The target is choline-phosphate cytidylyltransferase from Pentapetalae.

Target sequence: MTTEVREQAQQDPPTDRPVRVYADGIYDLFHYGHARSLEQAKKLFPNTYLLVGCCNDELTHQFKGKTVMTDKERYESLRHCKWVDEVIPDAPWVVTAEFLDKHQIDYVAHDALPYADASGASNDVYDFVSALLISFYRS

Starting minibinder sequence: NLFDSGEVTADVEVDGKPFTLTLKEEEFSSEKVYKKLVRETKKEGFTNDEILQVISQFFKLFFN

Predicted starting complex, target first:
């Protein structure tokens, strides 16, 4: 079951054009967990255009650490993911209103890995297991 | 082990405002981290844009 938690979605998404959803990350050693999370983002709306930002090596080494794959390899891995409509290379570490406006982004998706809990102990609190977290809507 | 001391602490900066997140091992899931980040940033008086900047940076740090 795919679930989602919305932080502040007070307006309905557009219905007359693709909804532009942005996710970002490093995506080092791209694996099916990455792909499933991007699938959830792509399926958030019936007509979603999924933009995925990937940080370059310099930013990643500065703020997080060394990667196994080069940034060009990480961009190319994302381009081969069927759910990704557009890769934004050299993505900013800090996602600003200016960046969101530049790319006409309607929503930012924050990934919740689908393997968070296989125990299934209770469903009341966990209706959002494998949830895609959306923090913001901008028009 | 990331949680050798039972807790992990990480920092980010948003427009000159520092923000520190401390996590226990049982809190290390994207849903719990997201909810904790929203709660704590609102306590600190961050705007919605600043909250997005904080969440986006921590998710790149922990979950990419």
């Amino acid at each position: 079951m795919t679930t989602e938690v919305r932080e502040q979605a007070q307006q309905d998404p557009p219905t007359d054009r693709p909804v532009r959803v942005y996710a970002d990350g490093i995506y080092d050693l791209f694996h099916y967990g990455h792909a499933r999370s991007l699938e959830q983002a792509k399926k958030l709306f019936p007509n979603t255009y999924l933009l995925v930002g990937c940080c370059n090596d310099e930013l990643t080494h500065q703020f997080k650490g060394k990667t196994v794959m080069t940034d060009k390899e990480r961009y190319e891995s994302l381009r081969h993911c069927k759910w990704v409509d557009e890769v934004i290379p050299d993505a900013p570490w800090v996602v600003t209103a200016e960046f969101l406006d530049k790319h006409q982004i309607d929503y930012v998706a924050h990934d919740a890995l689908p393997y968070a809990d296989a125990s299934g102990a209770s469903n009341d609190v966990y209706d959002f297991v494998s949830a895609l977290l959306i923090s913001f809507y901008r028009s | 082990n990331l949680f050798d001391s039972g807790e992990v602490t990480a920092d980010v900066e948003v427009d000159g405002k520092p923000f520190t997140l401390t996590l226990k091992e049982e809190e290390f899931s994207s849903e719990k981290v997201y909810k904790k980040l929203v709660r704590e940033t609102k306590k600190e008086g961050f705007t919605n844009d600043e909250i997005l900047q904080v969440i986006s940076q921590f998710f790149k740090l922990f979950f990419n």

No experiment stands behind the structures or binding outcomes here; all are computed predictions.

## Round 1

Would Q53M+N64H compromise the binder's hold on the target? Yes, the predicted hold weakens, so the starting design remains the baseline. Met53 keeps Gln53's contact with target Val94 and adds Thr96, while His64 settles against target Gly25 and Ile26, which Asn64 only grazes. However, binder Gln57 loses its hydrogen bond to target Trp93, which may outweigh the added packing.

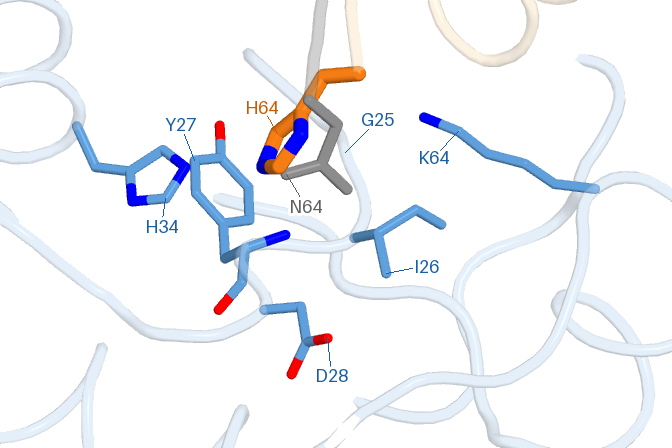
N64H near target Gly25, Ile26 and Tyr27, with the old side chain gray, the new one orange and target residues blue. Dashes in these pictures mark polar contacts in a single prediction; the description keeps to bonds found in a majority of the models.

## Round 2

Suppose S56G+K60R were introduced: what would happen to binding? It would probably weaken greatly. In the baseline, binder Ser56 hydrogen-bonds to target Asp24, and binder Lys60 forms a salt bridge with the same residue. The variant has no reliable placement on the target. Glycine may loosen the binder's second helix, and arginine, though still positive, may not fit where lysine does.

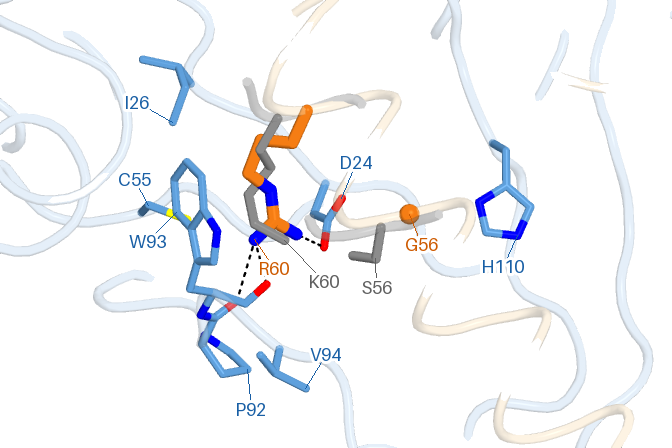
S56G+K60R beside target Asp24, Cys55 and Trp93.

## Round 3

Does Q57A+F59S improve, impair or maintain binding? It likely impairs it severely. Binder Gln57 packs against and hydrogen-bonds to target Trp93, while binder Phe59 rests on target His110. Alanine and serine are probably too short to reach these rings, although no dependable complex emerges to show it.

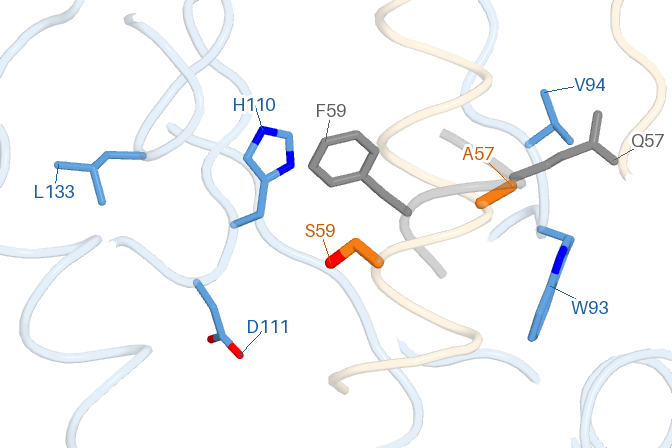
Q57A+F59S with target Trp93 and His110.

## Round 4

Would Q57V+L61W be a gain or a loss for binding? A large loss is predicted. Val57 touches target Trp93 and Val94 but cannot make glutamine's side-chain hydrogen bond. Trp61 only brushes target Lys64 and Trp93, against which Leu61 sits snugly, so the larger side chain apparently fits less well.

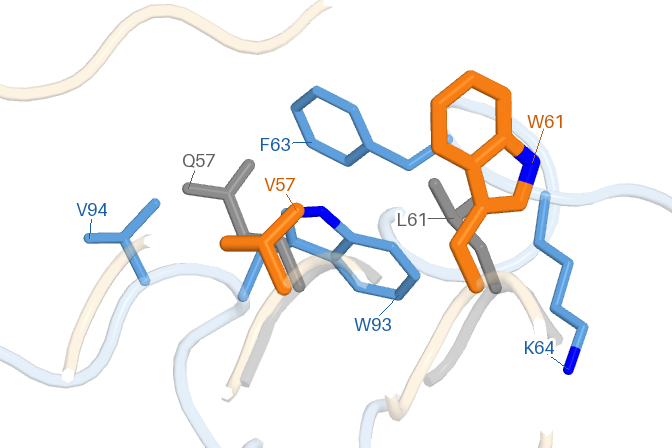
Q57V+L61W near target Phe63, Lys64 and Trp93.

## Round 5

Would the Q57M+L61F variant bind less well than the baseline? Yes, it is expected to. Met57 still lies against target Trp93 but without the hydrogen bond, Phe61 keeps target Lys64 while losing Trp93, and the binder shifts. Hydrophobic bulk seems a poor replacement for the original arrangement around this tryptophan.

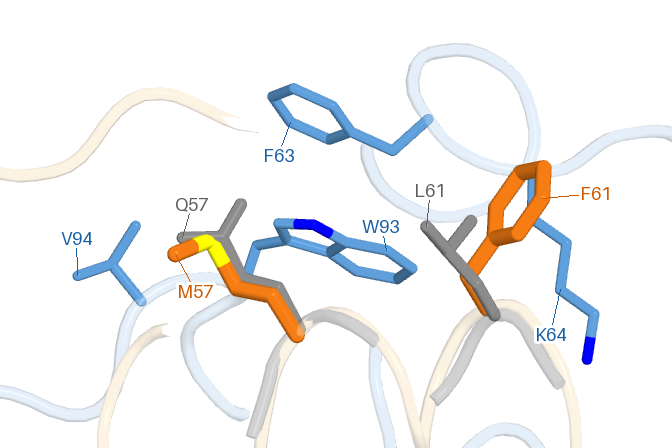
Q57M+L61F beside target Lys64 and Trp93.

## Round 6

Should L52W+Q57M be considered a downgrade? Yes, a steep one in predicted binding. No convincing bound arrangement is found. Binder Leu52 normally meets target Val108, where tryptophan may be too bulky, and methionine again gives up the amide that bonds to target Trp93.

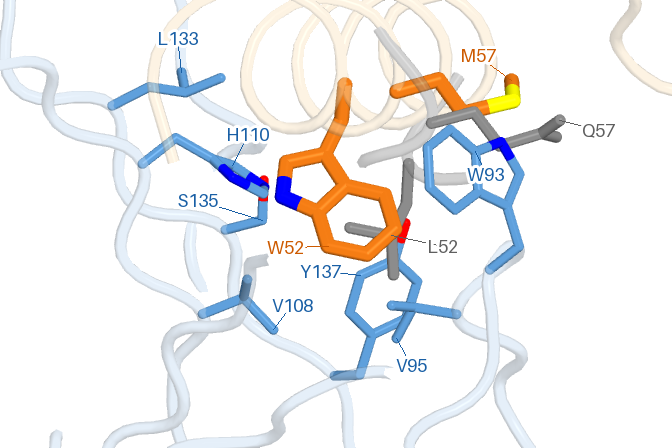
L52W+Q57M with target Trp93, Val95 and Val108.

## Round 7

Would L52Y+S56Q loosen the binder's grip? Yes, probably by a lot. Leu52, against target Val108, and Ser56, bonded to target Asp24, lie a turn apart on the binder's second helix. Enlarging both could crowd that face, but the variant's position is too uncertain to confirm this.

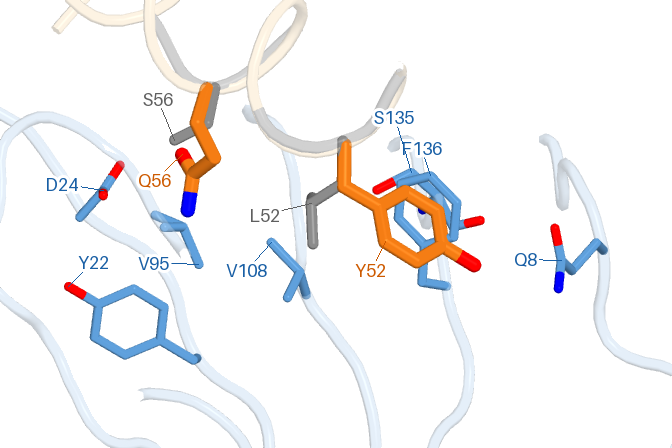
L52Y+S56Q laid onto the earlier design's pose, near target Asp24, Val95 and Val108.

## Round 8

If K42D+K60M were introduced, how would binding respond? It would probably fall sharply. Binder Lys42 has no consistent target partner at this stage, whereas Lys60 pairs with target Asp24. Methionine offers a similar length without the charge, so losing that salt bridge is a plausible cause, though the variant cannot be placed with confidence.

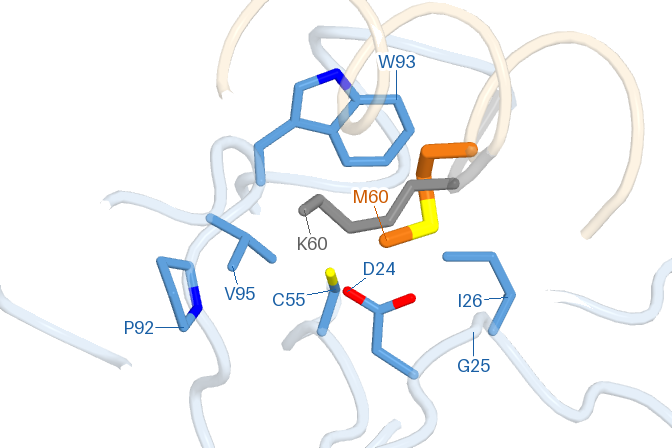
K60M among target Asp24, Gly25, Cys55 and Trp93.

## Round 9

Is I51G+N64W likely to improve, impair or maintain binding? It likely impairs it badly. Binder Ile51 makes no lasting target contact, and Asn64 only skims the target around Gly25 to Tyr27, so lost contacts hardly explain why no clear complex forms. Glycine may destabilize the helix, or tryptophan may crowd the target loop.

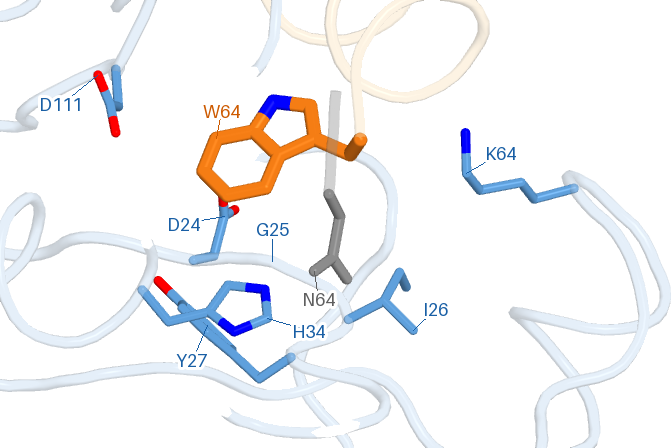
N64W near target Gly25, Ile26, Tyr27 and His34.

## Round 10

Is K42I+F59V a gain or a loss for binding? A heavy loss, by prediction. The variant finds no well-defined position. Of the replaced binder residues, only Phe59 steadily engages the target, at His110. Valine is shorter, lacks a ring and suits helices less well, any of which could matter.

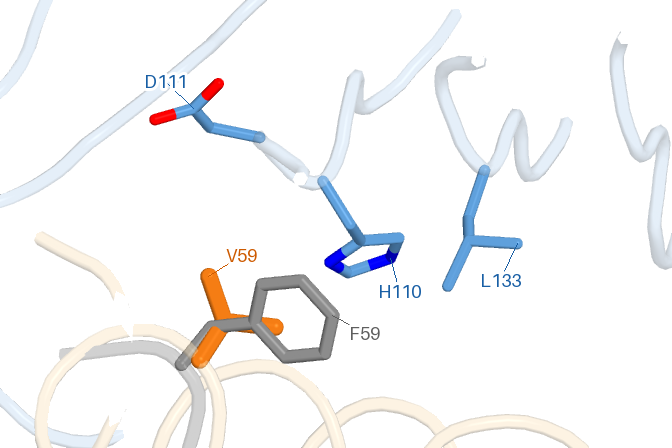
F59V beside target His110, Asp111 and Leu133.

## Round 11

Would the V38S+F59K variant bind less well than the baseline? Yes, modelled binding is weaker. Binder position 38 has no regular target contact either way. Lys59 trades packing on target His110 for a salt bridge and a backbone hydrogen bond with target Asp24. The binder shifts, gaining contacts with target Val95 but losing the bond from its Gln57 to target Trp93. The new salt bridge apparently does not repay these changes.

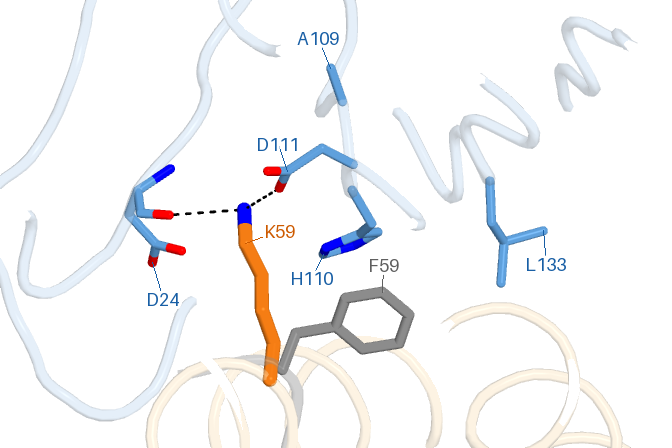
F59K with target Asp24 and His110.

## Round 12

Should V8L+N48P count as a downgrade? No, it is a predicted upgrade and becomes the baseline. Binder position 8, in the first strand, has no steady hold on the target before or after, and Pro48 touches target Gln8 more lightly than Asn48 does. The contacts do not explain the gain; leucine might fill out the fold, or proline might steady the start of the second helix.

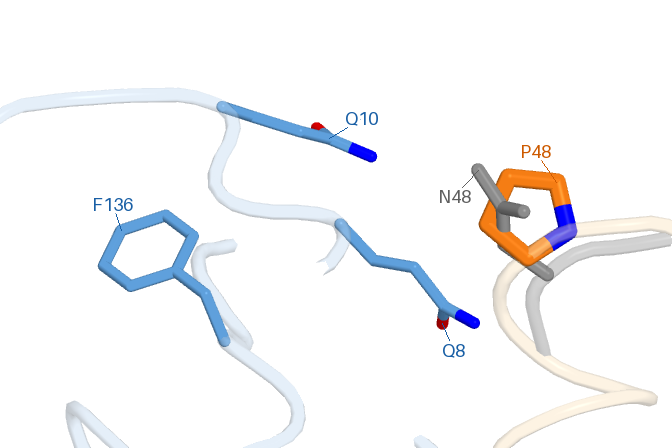
N48P near target Gln8, Gln10 and Phe136.

## Round 13

Would A10R+V14A compromise the hold on the target? Unlikely; the hold probably tightens, and both substitutions join V8L+N48P in the baseline. Neither strand position engages the target consistently, but binder Gln57 gains packing against target Val94. Any benefit is presumably indirect, perhaps through how the fold presents its helix.

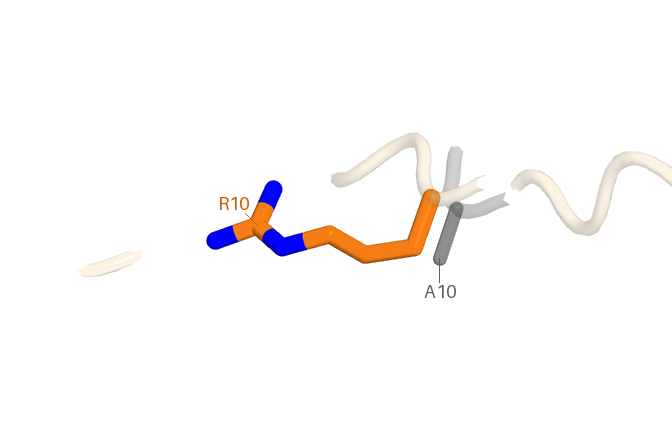
A10R, with no target residue close enough to be drawn.

## Round 14

Suppose L52F+I55M were added: what would happen to binding? It would probably weaken drastically. Phe52 extends beyond target Val108 to Val95, Leu100 and Ile134. Yet Met55 scarcely reaches target His110, which Ile55 packs against, and binder Ser56 loses its contact with target Val95. The larger ring may win its contacts at its neighbors' expense.

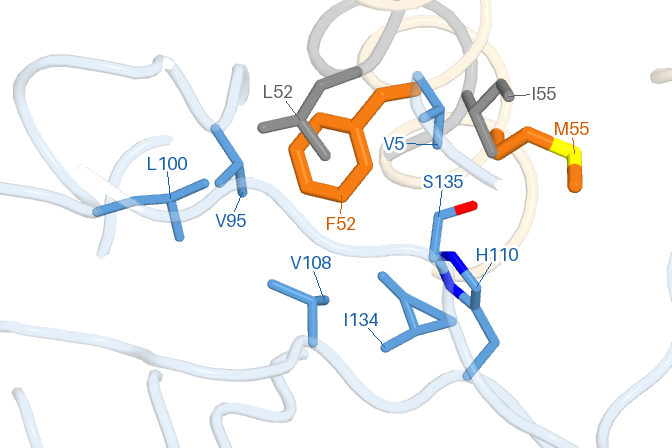
L52F+I55M among target Val95, Leu100, Val108 and His110.

## Round 15

Does E31D+F59H improve, impair or maintain binding? It likely maintains it, and the baseline stays. Binder position 31 remains peripheral. His59 keeps Phe59's contact with target His110 and hydrogen-bonds to the backbone of target Asp24. The binder shifts, gaining contacts at target Val95 and Thr96 while losing others at Val108, Lys64 and Tyr27. Since the serine, valine and lysine variants at binder position 59 all fare worse, a ring may be what matters.

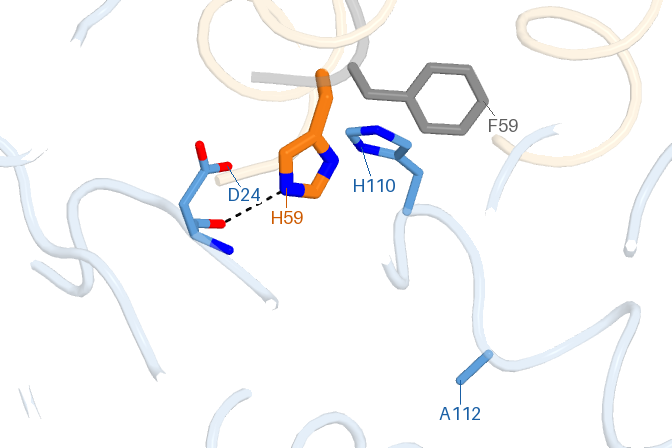
F59H beside target Asp24, His110 and Ala112.

## Round 16

Would K35E+P48D be a gain or a loss? Neither is predicted, so it is not kept. Glu35 forms a salt bridge with target Arg6, where Lys35 has no stable partner. Asp48 only grazes target Gln8, against which Pro48 packs in this baseline. The effects may cancel, or both may be small.

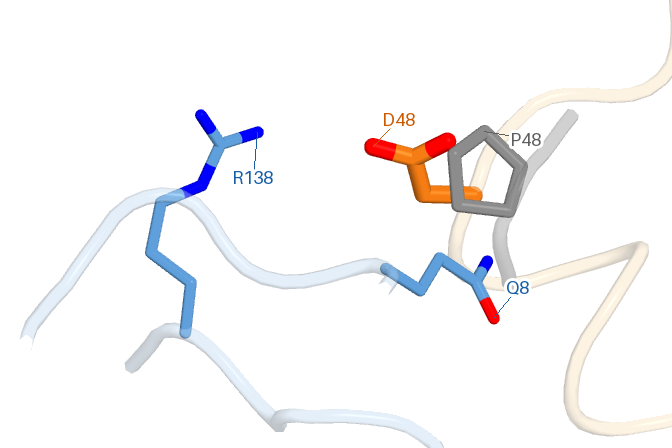
P48D near target Gln8 and Arg138.

## Round 17

Would the S30T+L61V variant bind less well than the baseline? Yes, its computed binding is poorer. Thr30 retains Ser30's contact with target Ala112, and binder Tyr34 gains a hydrogen bond to the backbone of target Ile134. Val61 keeps target Trp93 but loses target Lys64, making its shorter reach the likelier cause.

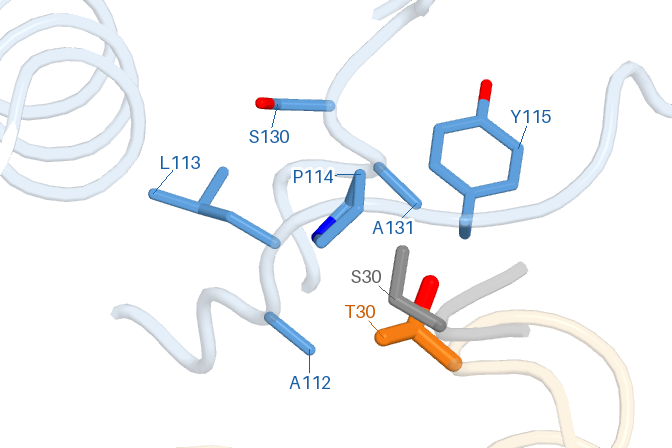
S30T beside target Ala112, Leu113 and Pro114.

## Round 18

Is I51A+L52A a downgrade from the baseline? Yes, a major one is predicted. Binder Ile51's faint contact with target Glu7 disappears, as does Leu52's packing on target Val108. The binder moves, and its Ser56 leaves target Val95. Alanines seem too small to support this end of the helix.

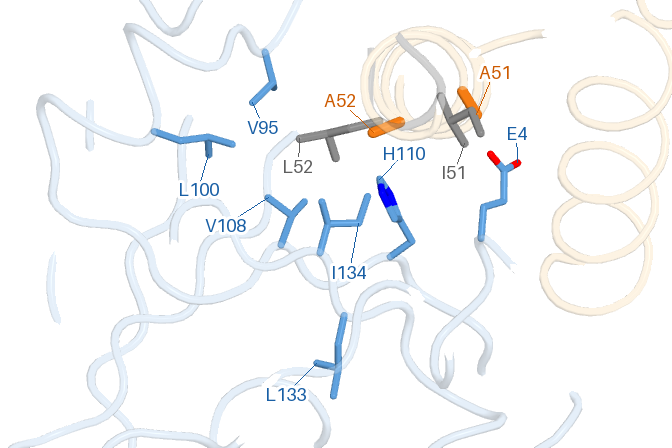
I51A+L52A near target Val95, Leu100 and Val108.

## Round 19

Would K42N+K60L compromise the binder's hold? Yes, it likely would. In this baseline, binder Lys42 forms a salt bridge with target Glu7, which Asn42 loses. Leu60 preserves packing on target Asp24, Gly25, Cys55 and Trp93, but forfeits the salt bridge to Asp24 and the hydrogen bond to Trp93's backbone. Binder Leu61 also parts from target Lys64. Positive charge appears to matter at one or both substituted positions.

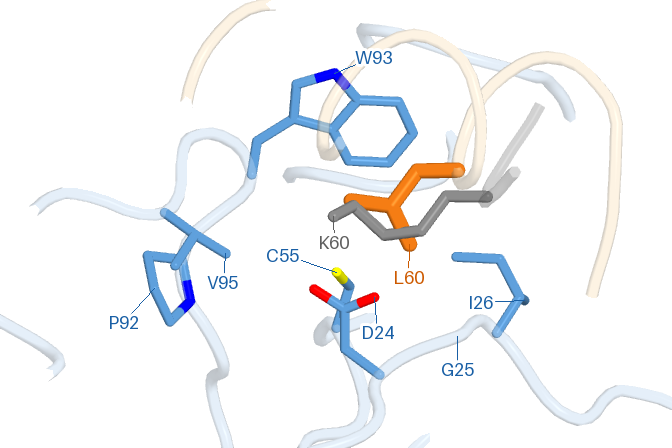
K60L among target Asp24, Gly25, Cys55 and Trp93.

## The final design

The best design carries V8L+A10R+V14A+N48P and is predicted to bind far better than the start, with a confidently modelled interface.

Final sequence: NLFDSGELTRDVEADGKPFTLTLKEEEFSSEKVYKKLVRETKKEGFTPDEILQVISQFFKLFFN

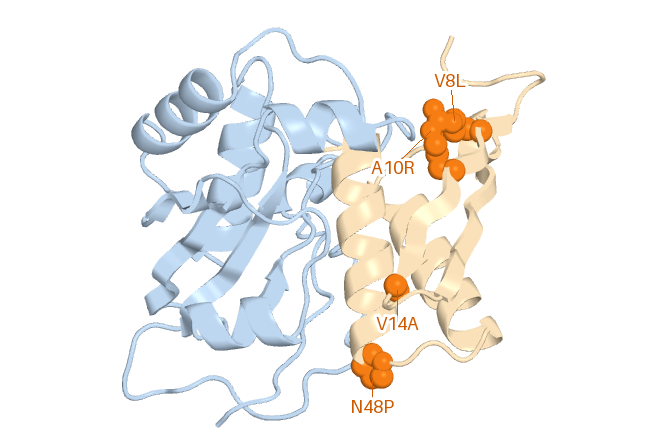
The final complex, with the target pale blue, the binder pale orange and side chains that differ from the start as orange spheres.

## What the predictions favor

The predictions favor a binder whose second helix carries the interface with closely fitted side chains. Position 60 suits lysine, which packs among target Gly25, Cys55 and Trp93 while pairing with target Asp24. Position 57 suits glutamine, hydrogen-bonded to target Trp93, and position 61 suits leucine, spanning target Trp93 and Lys64. Medium aliphatic residues are favored at binder positions 52 and 55, against target Val108 and His110 respectively, with a small serine at 56 and a ring, phenylalanine or perhaps histidine, at 59.

Around that helix, binder Ser30 meets target Ala112, binder Tyr34 rests on target Val5 and Leu133, and binder Lys42 pairs with target Glu7. The binder's terminal Asn64 hydrogen-bonds to the target backbone at Asp24, Ile26 and Tyr27.

The predictions disfavor aromatic bulk or shortened side chains at binder positions 52 and 61, glycine in the second helix, and replacing Gln57 or Lys60. Extra contacts alone are a poor guide: the predicted gains come from substitutions in the first strand and at the interface's edge that leave the central residues intact. Because every round pairs substitutions, each single-position preference remains an inference.